# A nanobody against Methanococcus maripaludis replication protein A

The nanobody covers a patch of replication protein A formed by the N-terminal stretch of the chain, including a short helix, and by a strand-and-loop segment from further along the sequence. All structures here are computed, and every verdict on binding is a prediction drawn from a modelled interface, not a measurement.

Target sequence: MNYKISELMPNLSGTINAEVVAAYPKKEFSRKDGTKGQLKSLFLKDDTGSIRGTLWNELADFEVKKGDIAEVSGYVKQGYSGLEISVDNIGIIEKSLEHHHHHH

Starting nanobody: QVQLQESGGGLVQAGGSLRLSCAASGYTVSDYNNGWYRQAPGKEREFVAAIFRSGGTNYADSVKGRFTISRDNAKNTVYLQMNSLKPEDTAVYYCAALNPNNPAISYWGQGTQVTVSS

Backbone model:
């Protein structure tokens, strides 16, 4: 079931359709056991609001660009500066012009 | 200044029903997203149901078809009708309110105990 961003609540799992306003560079981090992790942060909006989303580990390799319209599913939690979505699944509904770079 | 006060909890036999009330003050329930959460001993607080500013609703899978959230705007009160209660529904139930325009801030009640005996 798709929700509007303004209809998200803490501890809810949900799906939104949103425009990617920003796709920040992938970041690496080290865990205590010496293994590596990675994440990519997104800023997402629809006609009702905006929310930060985090693509963890292998999802951080998912190709997503500013202007994409994405279907984003995940777990909603209360963050320090508002609600955040920890992304479980993402797909592109409509690619931005950056994806459609002319022939080359 | 926002206050949420739950009531209607108690002891009930499995298969029974309870209606929880959340009387709100300091905000208008129809302007906020309002929800019910529950926490059993040794478990994390979990989402149960929400009624959104739009009037739409959502439910946890474990309660769908058994619980109904509603609101009475004249009384500024949110309700949770709980039917077909099971022992696993035993928990402290909390109402919560979240302004969709400022989701960094949420308000919580003190909770009401629901105990379902087999």

Numbering is sequential along each chain and follows no antibody scheme. Mutations are always in the binder, and each trial builds on the best design so far, the incumbent.

## The CDRs around the target's short helix

Trial 1 makes N33K in CDR1, where the asparagine hydrogen-bonds to the backbone of target S6 and rests against target M9. In silico, affinity falls far below the incumbent's. No reliable pose emerges; lysine is probably too long to replace a short amide that reads the backbone.

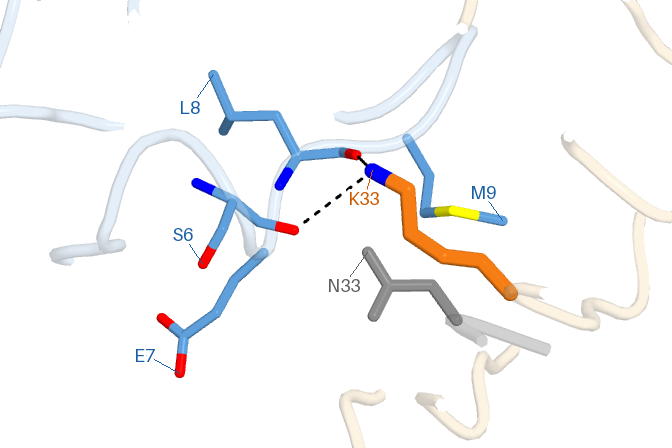
N33K beside target S6, E7, L8 and M9, with the old side chain gray, the new one orange and target residues blue. Here and below, any dashes link polar atoms that lie close in one sampled model; only those that persist from model to model count as bonds in the text.

Trial 2 is G35V+S54T. G35 grazes target M9, and S54 in CDR2 hydrogen-bonds to target E7. The variant is predicted to be much the weaker binder. Its placement is uncertain, so contacts cannot tell us which added bulk is responsible.

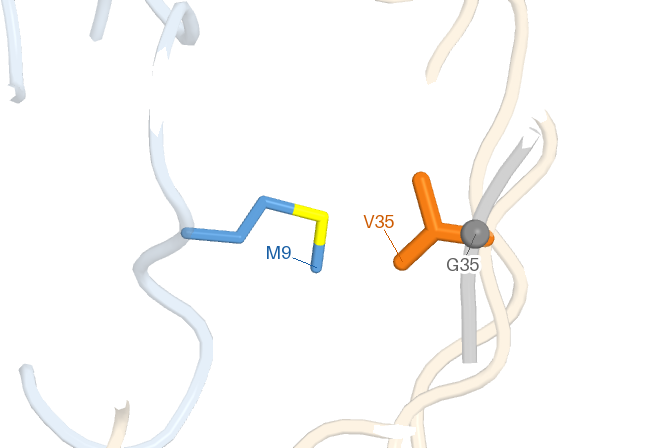
G35V beside target M9.

Trial 3 puts P100R+I105R into CDR3, where P100 brushes target S6 and I105 has no steady contact. Carrying both, the nanobody is expected to bind worse than the incumbent. It finds no convincing pose, and either the added charge or the loss of proline's rigidity could be at fault.

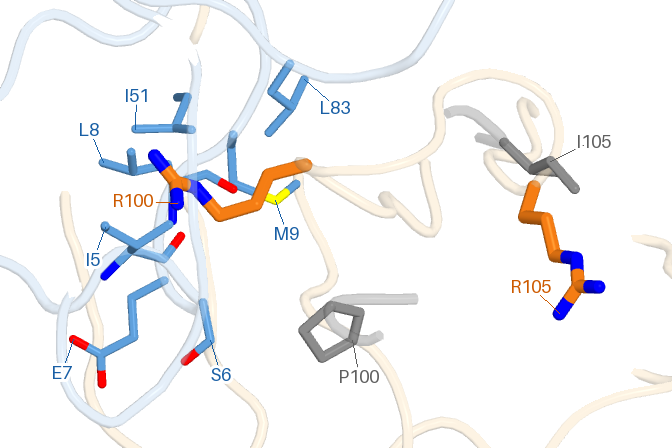
P100R+I105R laid onto the earlier design's pose, with target I5 through M9, I51 and L83.

Trial 4, S54K+P100Y, replaces the serine bonded to target E7 and the proline near target S6. With these in place, the modelled binder falls far short of the incumbent and has no dependable pose. Evidently, putting a lysine near a glutamate does not guarantee a gain.

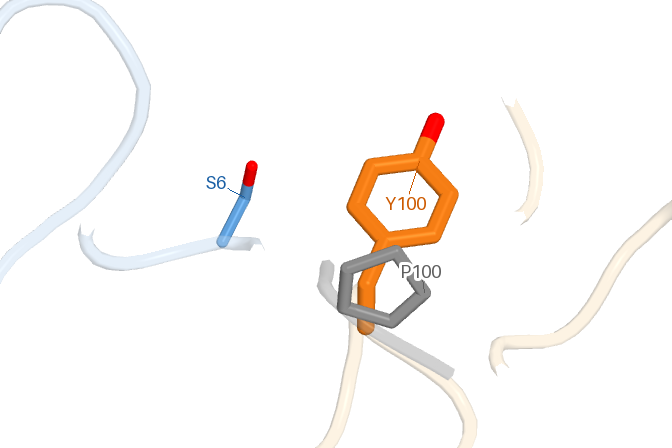
P100Y beside target S6.

Trial 5 is F52W+P103Y. F52 lies against target Y3 and E7, while P103 touches target L83 and bonds through its backbone to target Q78. This form is predicted to perform worse than the incumbent. Both new rings keep the old packing partners, but the Q78 bond disappears, as do the S54 bond to target E7 and the contact of binder F47 with target N11. The larger rings may disturb how the binder seats.

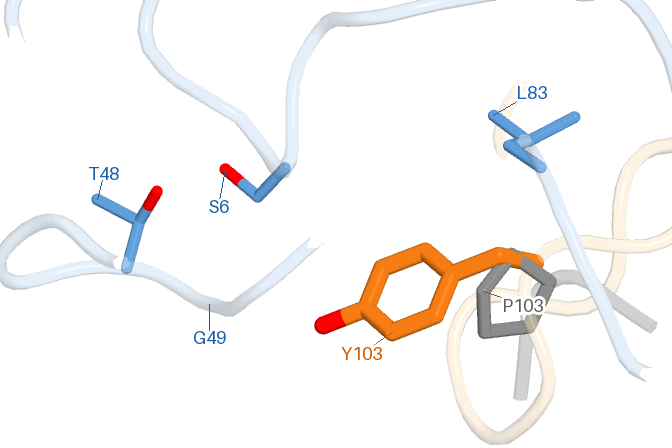
P103Y with target S6, T48, G49 and L83.

## The rim and the approach to target M9

Trial 6, Y32W+T57I, changes CDR1 and CDR2 residues that have no steady target contact. Computed affinity improves, and this becomes the incumbent. Neither new side chain engages the target steadily, though binder S106 gains a hydrogen bond to target Q78. The effect may be indirect, and neither mutation can be singled out.

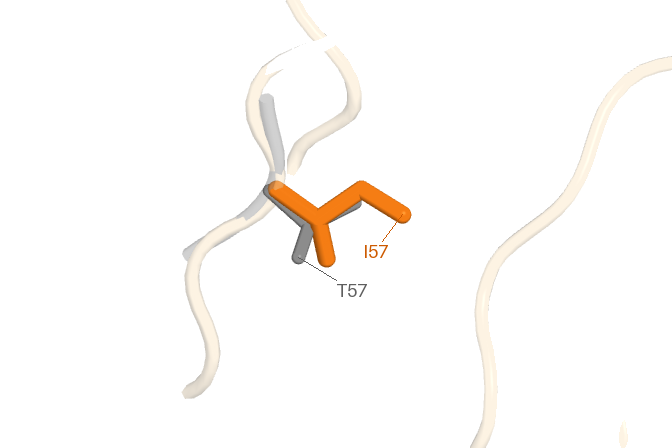
T57I, with no target residue close enough to be drawn.

Trial 7 makes N34S+A50E at two positions that only skim target M9. The variant is by far the weaker binder in the prediction, with no trustworthy pose. A carboxylate beside a hydrophobic methionine is a plausible cost, although N34S may contribute.

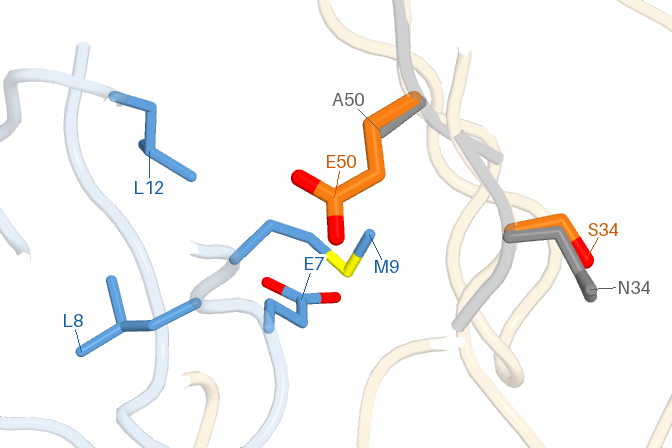
N34S+A50E laid onto the earlier design's pose, with target E7, L8, M9 and L12.

## Target Y3, the helix and the Q78 edge

Trial 8 is F52A+S106V. In the incumbent, F52 covers target Y3, E7 and M9, and S106 bonds to target Q78. Carrying this pair, the nanobody is predicted to bind better, and both mutations are kept. A52 touches only E7, V106 settles against target P10 and Q78, and binder L98 picks up contact with M9, while the P103 backbone bond to Q78 goes. Nonpolar packing by valine, relief of crowding at position 52, or both may outweigh the losses.

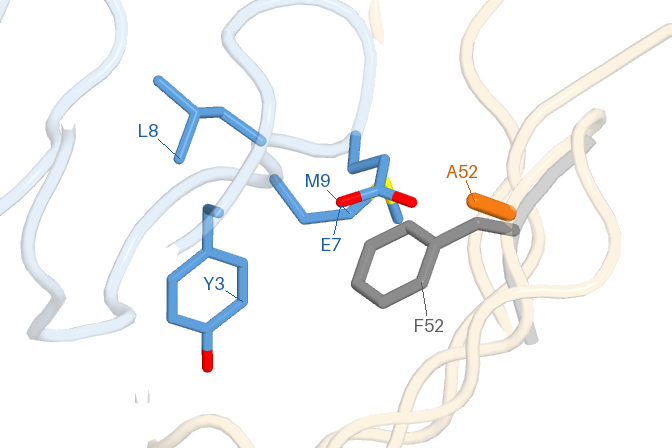
F52A with target Y3, E7, L8 and M9.

Trial 9 makes N58D in CDR2, where the asparagine now simply leans on target Y3. With aspartate in place, the modelled binder outperforms the incumbent and replaces it. D58 packs against target M1 and Y3 and hydrogen-bonds to Y3. A carboxylate is a stronger acceptor than the similarly shaped amide, which probably suits the tyrosine hydroxyl.

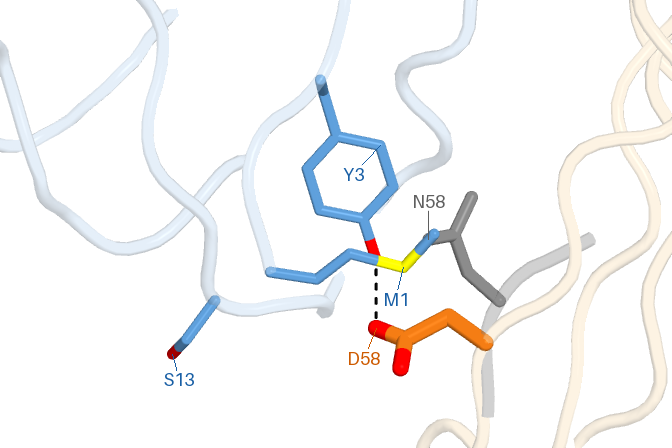
N58D with target M1, Y3 and S13.

Trial 10 is N33Y. Here N33 bonds to the backbone of target S6 and L8 and lies against target E7 and M9. The tyrosine form is predicted to perform far worse than the incumbent. It cannot be placed with confidence, and the ring presumably cannot reproduce the amide's close fit.

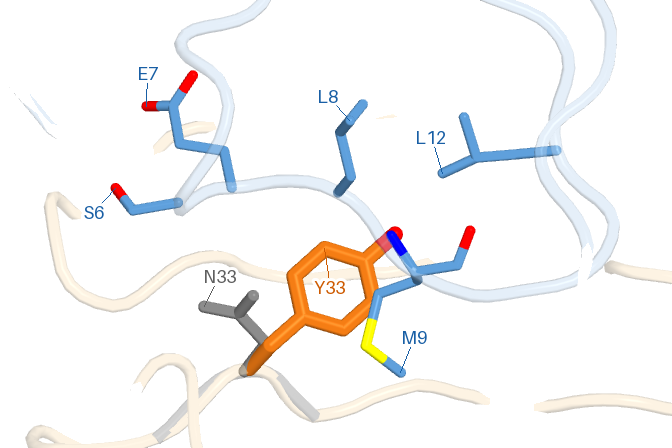
N33Y laid onto the earlier design's pose, with target S6 through M9 and L12.

Trial 11, A52G+V106T, alters the alanine touching target E7 and the valine against target P10 and Q78. In silico, affinity declines sharply. G52 loses steady contact. T106 keeps P10 and hydrogen-bonds to Q78, as does the P103 backbone, but binder Y37 and L98 both come away from target M9. The added hydrogen bonds apparently do not repay the lost packing.

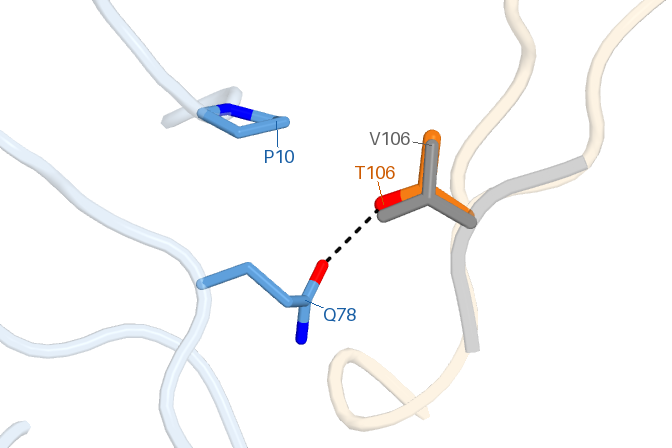
V106T with target P10 and Q78.

Trial 12 makes G56L at a CDR2 glycine with no steady target contact. The variant is the stronger predicted binder and becomes the incumbent. L56 reaches target M1, Y3 and E7, probably burying surface that glycine left uncovered.

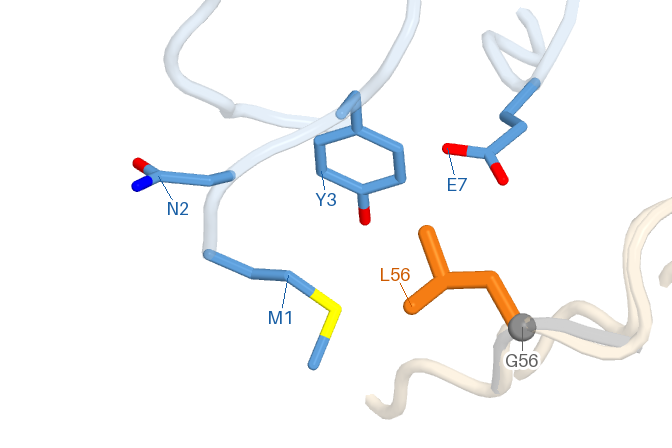
G56L with target M1, N2, Y3 and E7.

## Around target M9 and E7

Trial 13 is L56P+L98I. L56 lies on target M1, Y3 and E7, and L98 in CDR3 spans target M9 and L83. Carrying both mutations, the nanobody is expected to bind far worse. P56 merely grazes M1 and E7, and I98 keeps M9 but loses L83. Binder Y37 and S54 also lose their packing on M9 and E7, respectively. Leucine's reach may matter at either site.

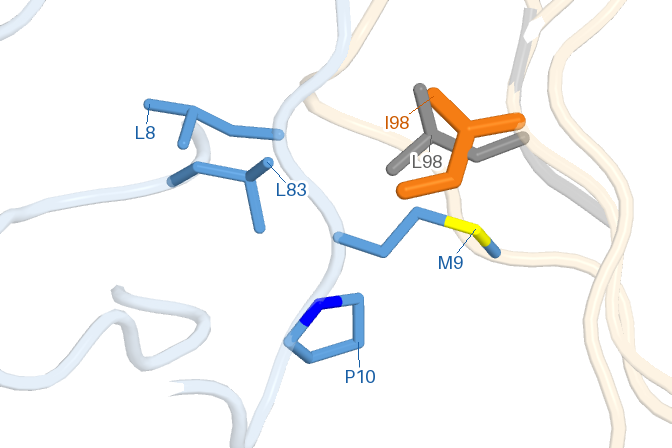
L98I with target L8, M9, P10 and L83.

Trial 14, N33L, replaces the amide bonded to the backbone of target S6 and L8 with a hydrocarbon of similar size. The modelled binder underperforms the incumbent by a wide margin and has no reliable pose. Since size changes little, the missing hydrogen bonds are the likely reason.

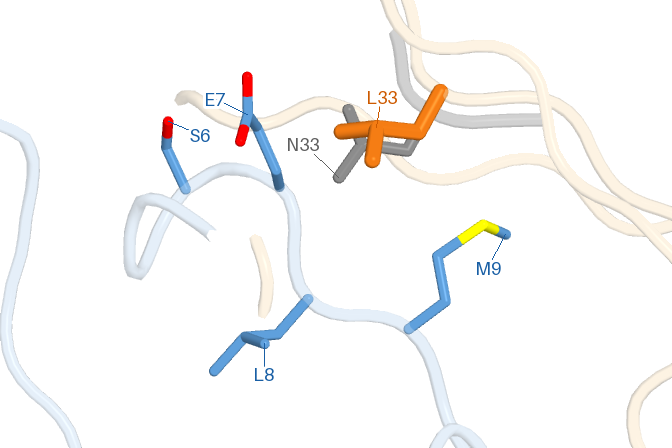
N33L with target S6, E7, L8 and M9.

Trial 15, G35V+A96I, enlarges two residues that only brush target M9. This form performs far worse in the prediction. V35 and binder A50 now meet M9, and binder P103 meets target L83, but I96 makes no steady contact. Framework Y37 loses its packing on target M9 and P10, and N33 its packing on target E7. The extra bulk seems to displace more useful contacts.

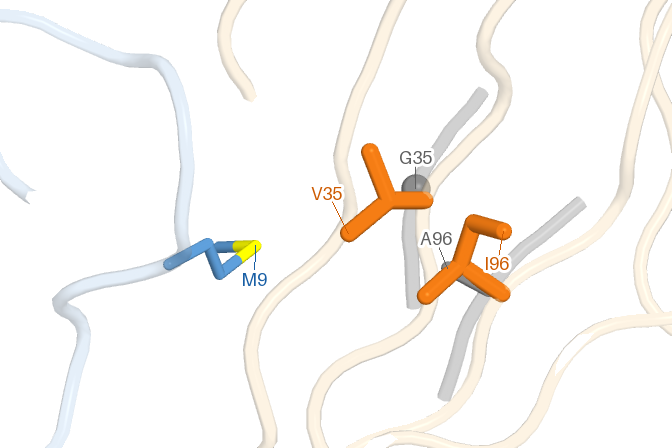
G35V+A96I around target M9.

Trial 16 is S54R+A96M. S54 bonds to and packs against target E7, while A96 skims target M9. Computed affinity declines relative to the incumbent. R54 only grazes target E7 and T48, with no salt bridge. M96 and binder A50 contact M9 as Y37 and L98 lose it, and N33 loses its bond to target L8. Again, larger side chains appear to unsettle an existing fit.

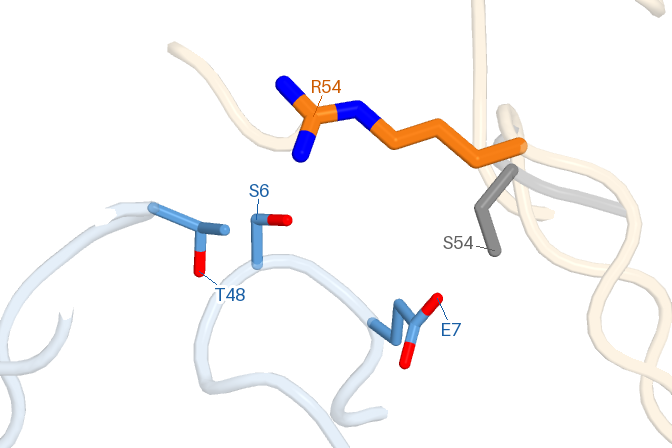
S54R with target S6, E7 and T48.

Trial 17, N33I+I105Q, changes the asparagine bonded to the backbone of target S6 and L8, and an isoleucine that brushes target Q78. The variant is predicted to be much the weaker binder. I33 still lies against target E7 and M9 without the hydrogen bonds, and Q105 stays marginal. The pose shifts, and binder Y37, S54 and D58 lose packing on target M9, E7 and Y3, respectively. As with the other substitutions at 33, this suggests that the amide holds the binder in register.

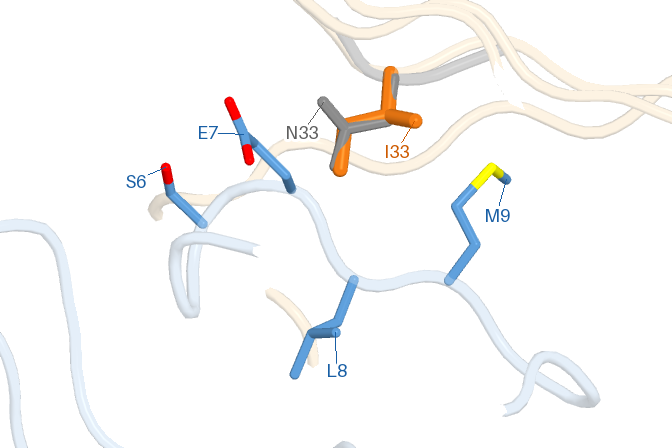
N33I with target S6, E7, L8 and M9.

Trial 18 makes S54T alone, at the serine that bonds to and packs against target E7. This form is predicted to perform on a par with the incumbent, which stays. Threonine keeps both interactions, so the hydroxyl seems to be what counts. That points to G35V as the likelier culprit in trial 2, although the background differs.

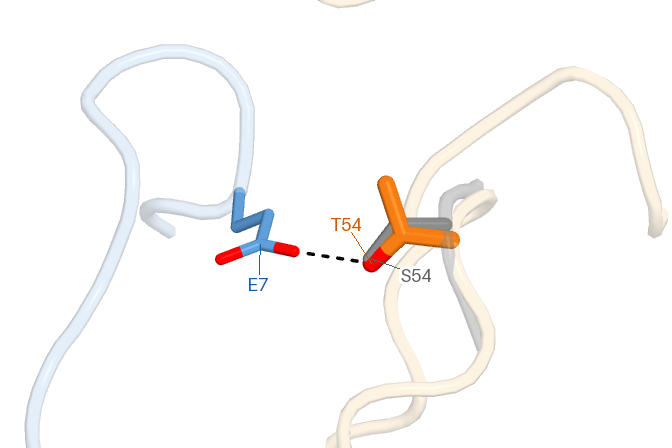
S54T beside target E7.

## The whole interface

The best design comes from trial 12 and carries Y32W+F52A+G56L+T57I+N58D+S106V. It is predicted to bind far better than the starting nanobody, and its interface is modelled with confidence.

Final sequence: QVQLQESGGGLVQAGGSLRLSCAASGYTVSDWNNGWYRQAPGKEREFVAAIARSGLIDYADSVKGRFTISRDNAKNTVYLQMNSLKPEDTAVYYCAALNPNNPAIVYWGQGTQVTVSS

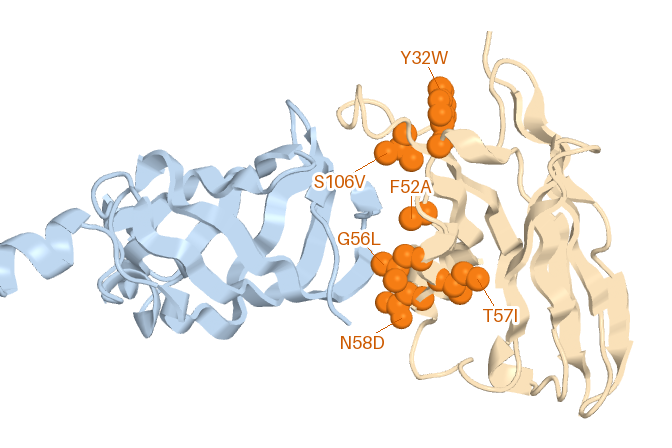
The final complex, with the target pale blue, the binder pale orange and side chains that differ from the start as orange spheres.

The predictions favor a binder that hydrogen-bonds to the target's exposed backbone and closes around target M9. Binder N33 bonds to the backbone of target S6 and L8, and every variant replacing it fares far worse. Binder Y37 bonds to the backbone of target P10 and shares M9 with L98; loss of the Y37 contact with M9 recurs among the weaker variants. Framework R45 and F47, never mutated here, extend the interface to target N11 and, for F47, L12.

Around that center, the predictions favor alanine at 52 and a small hydroxyl side chain at 54 for target E7, leucine at 56 and aspartate at 58 for target M1 and Y3, and valine at 106 for target P10 and Q78. A52 and V106 are supported only as a pair, as are W32 and I57.

Mostly on the evidence of paired mutations, the predictions disfavor added bulk at 35 and 96, charge at 50, long basic side chains at 54, replacing P100, and trading packing around target M9 for hydrogen bonds at the edge.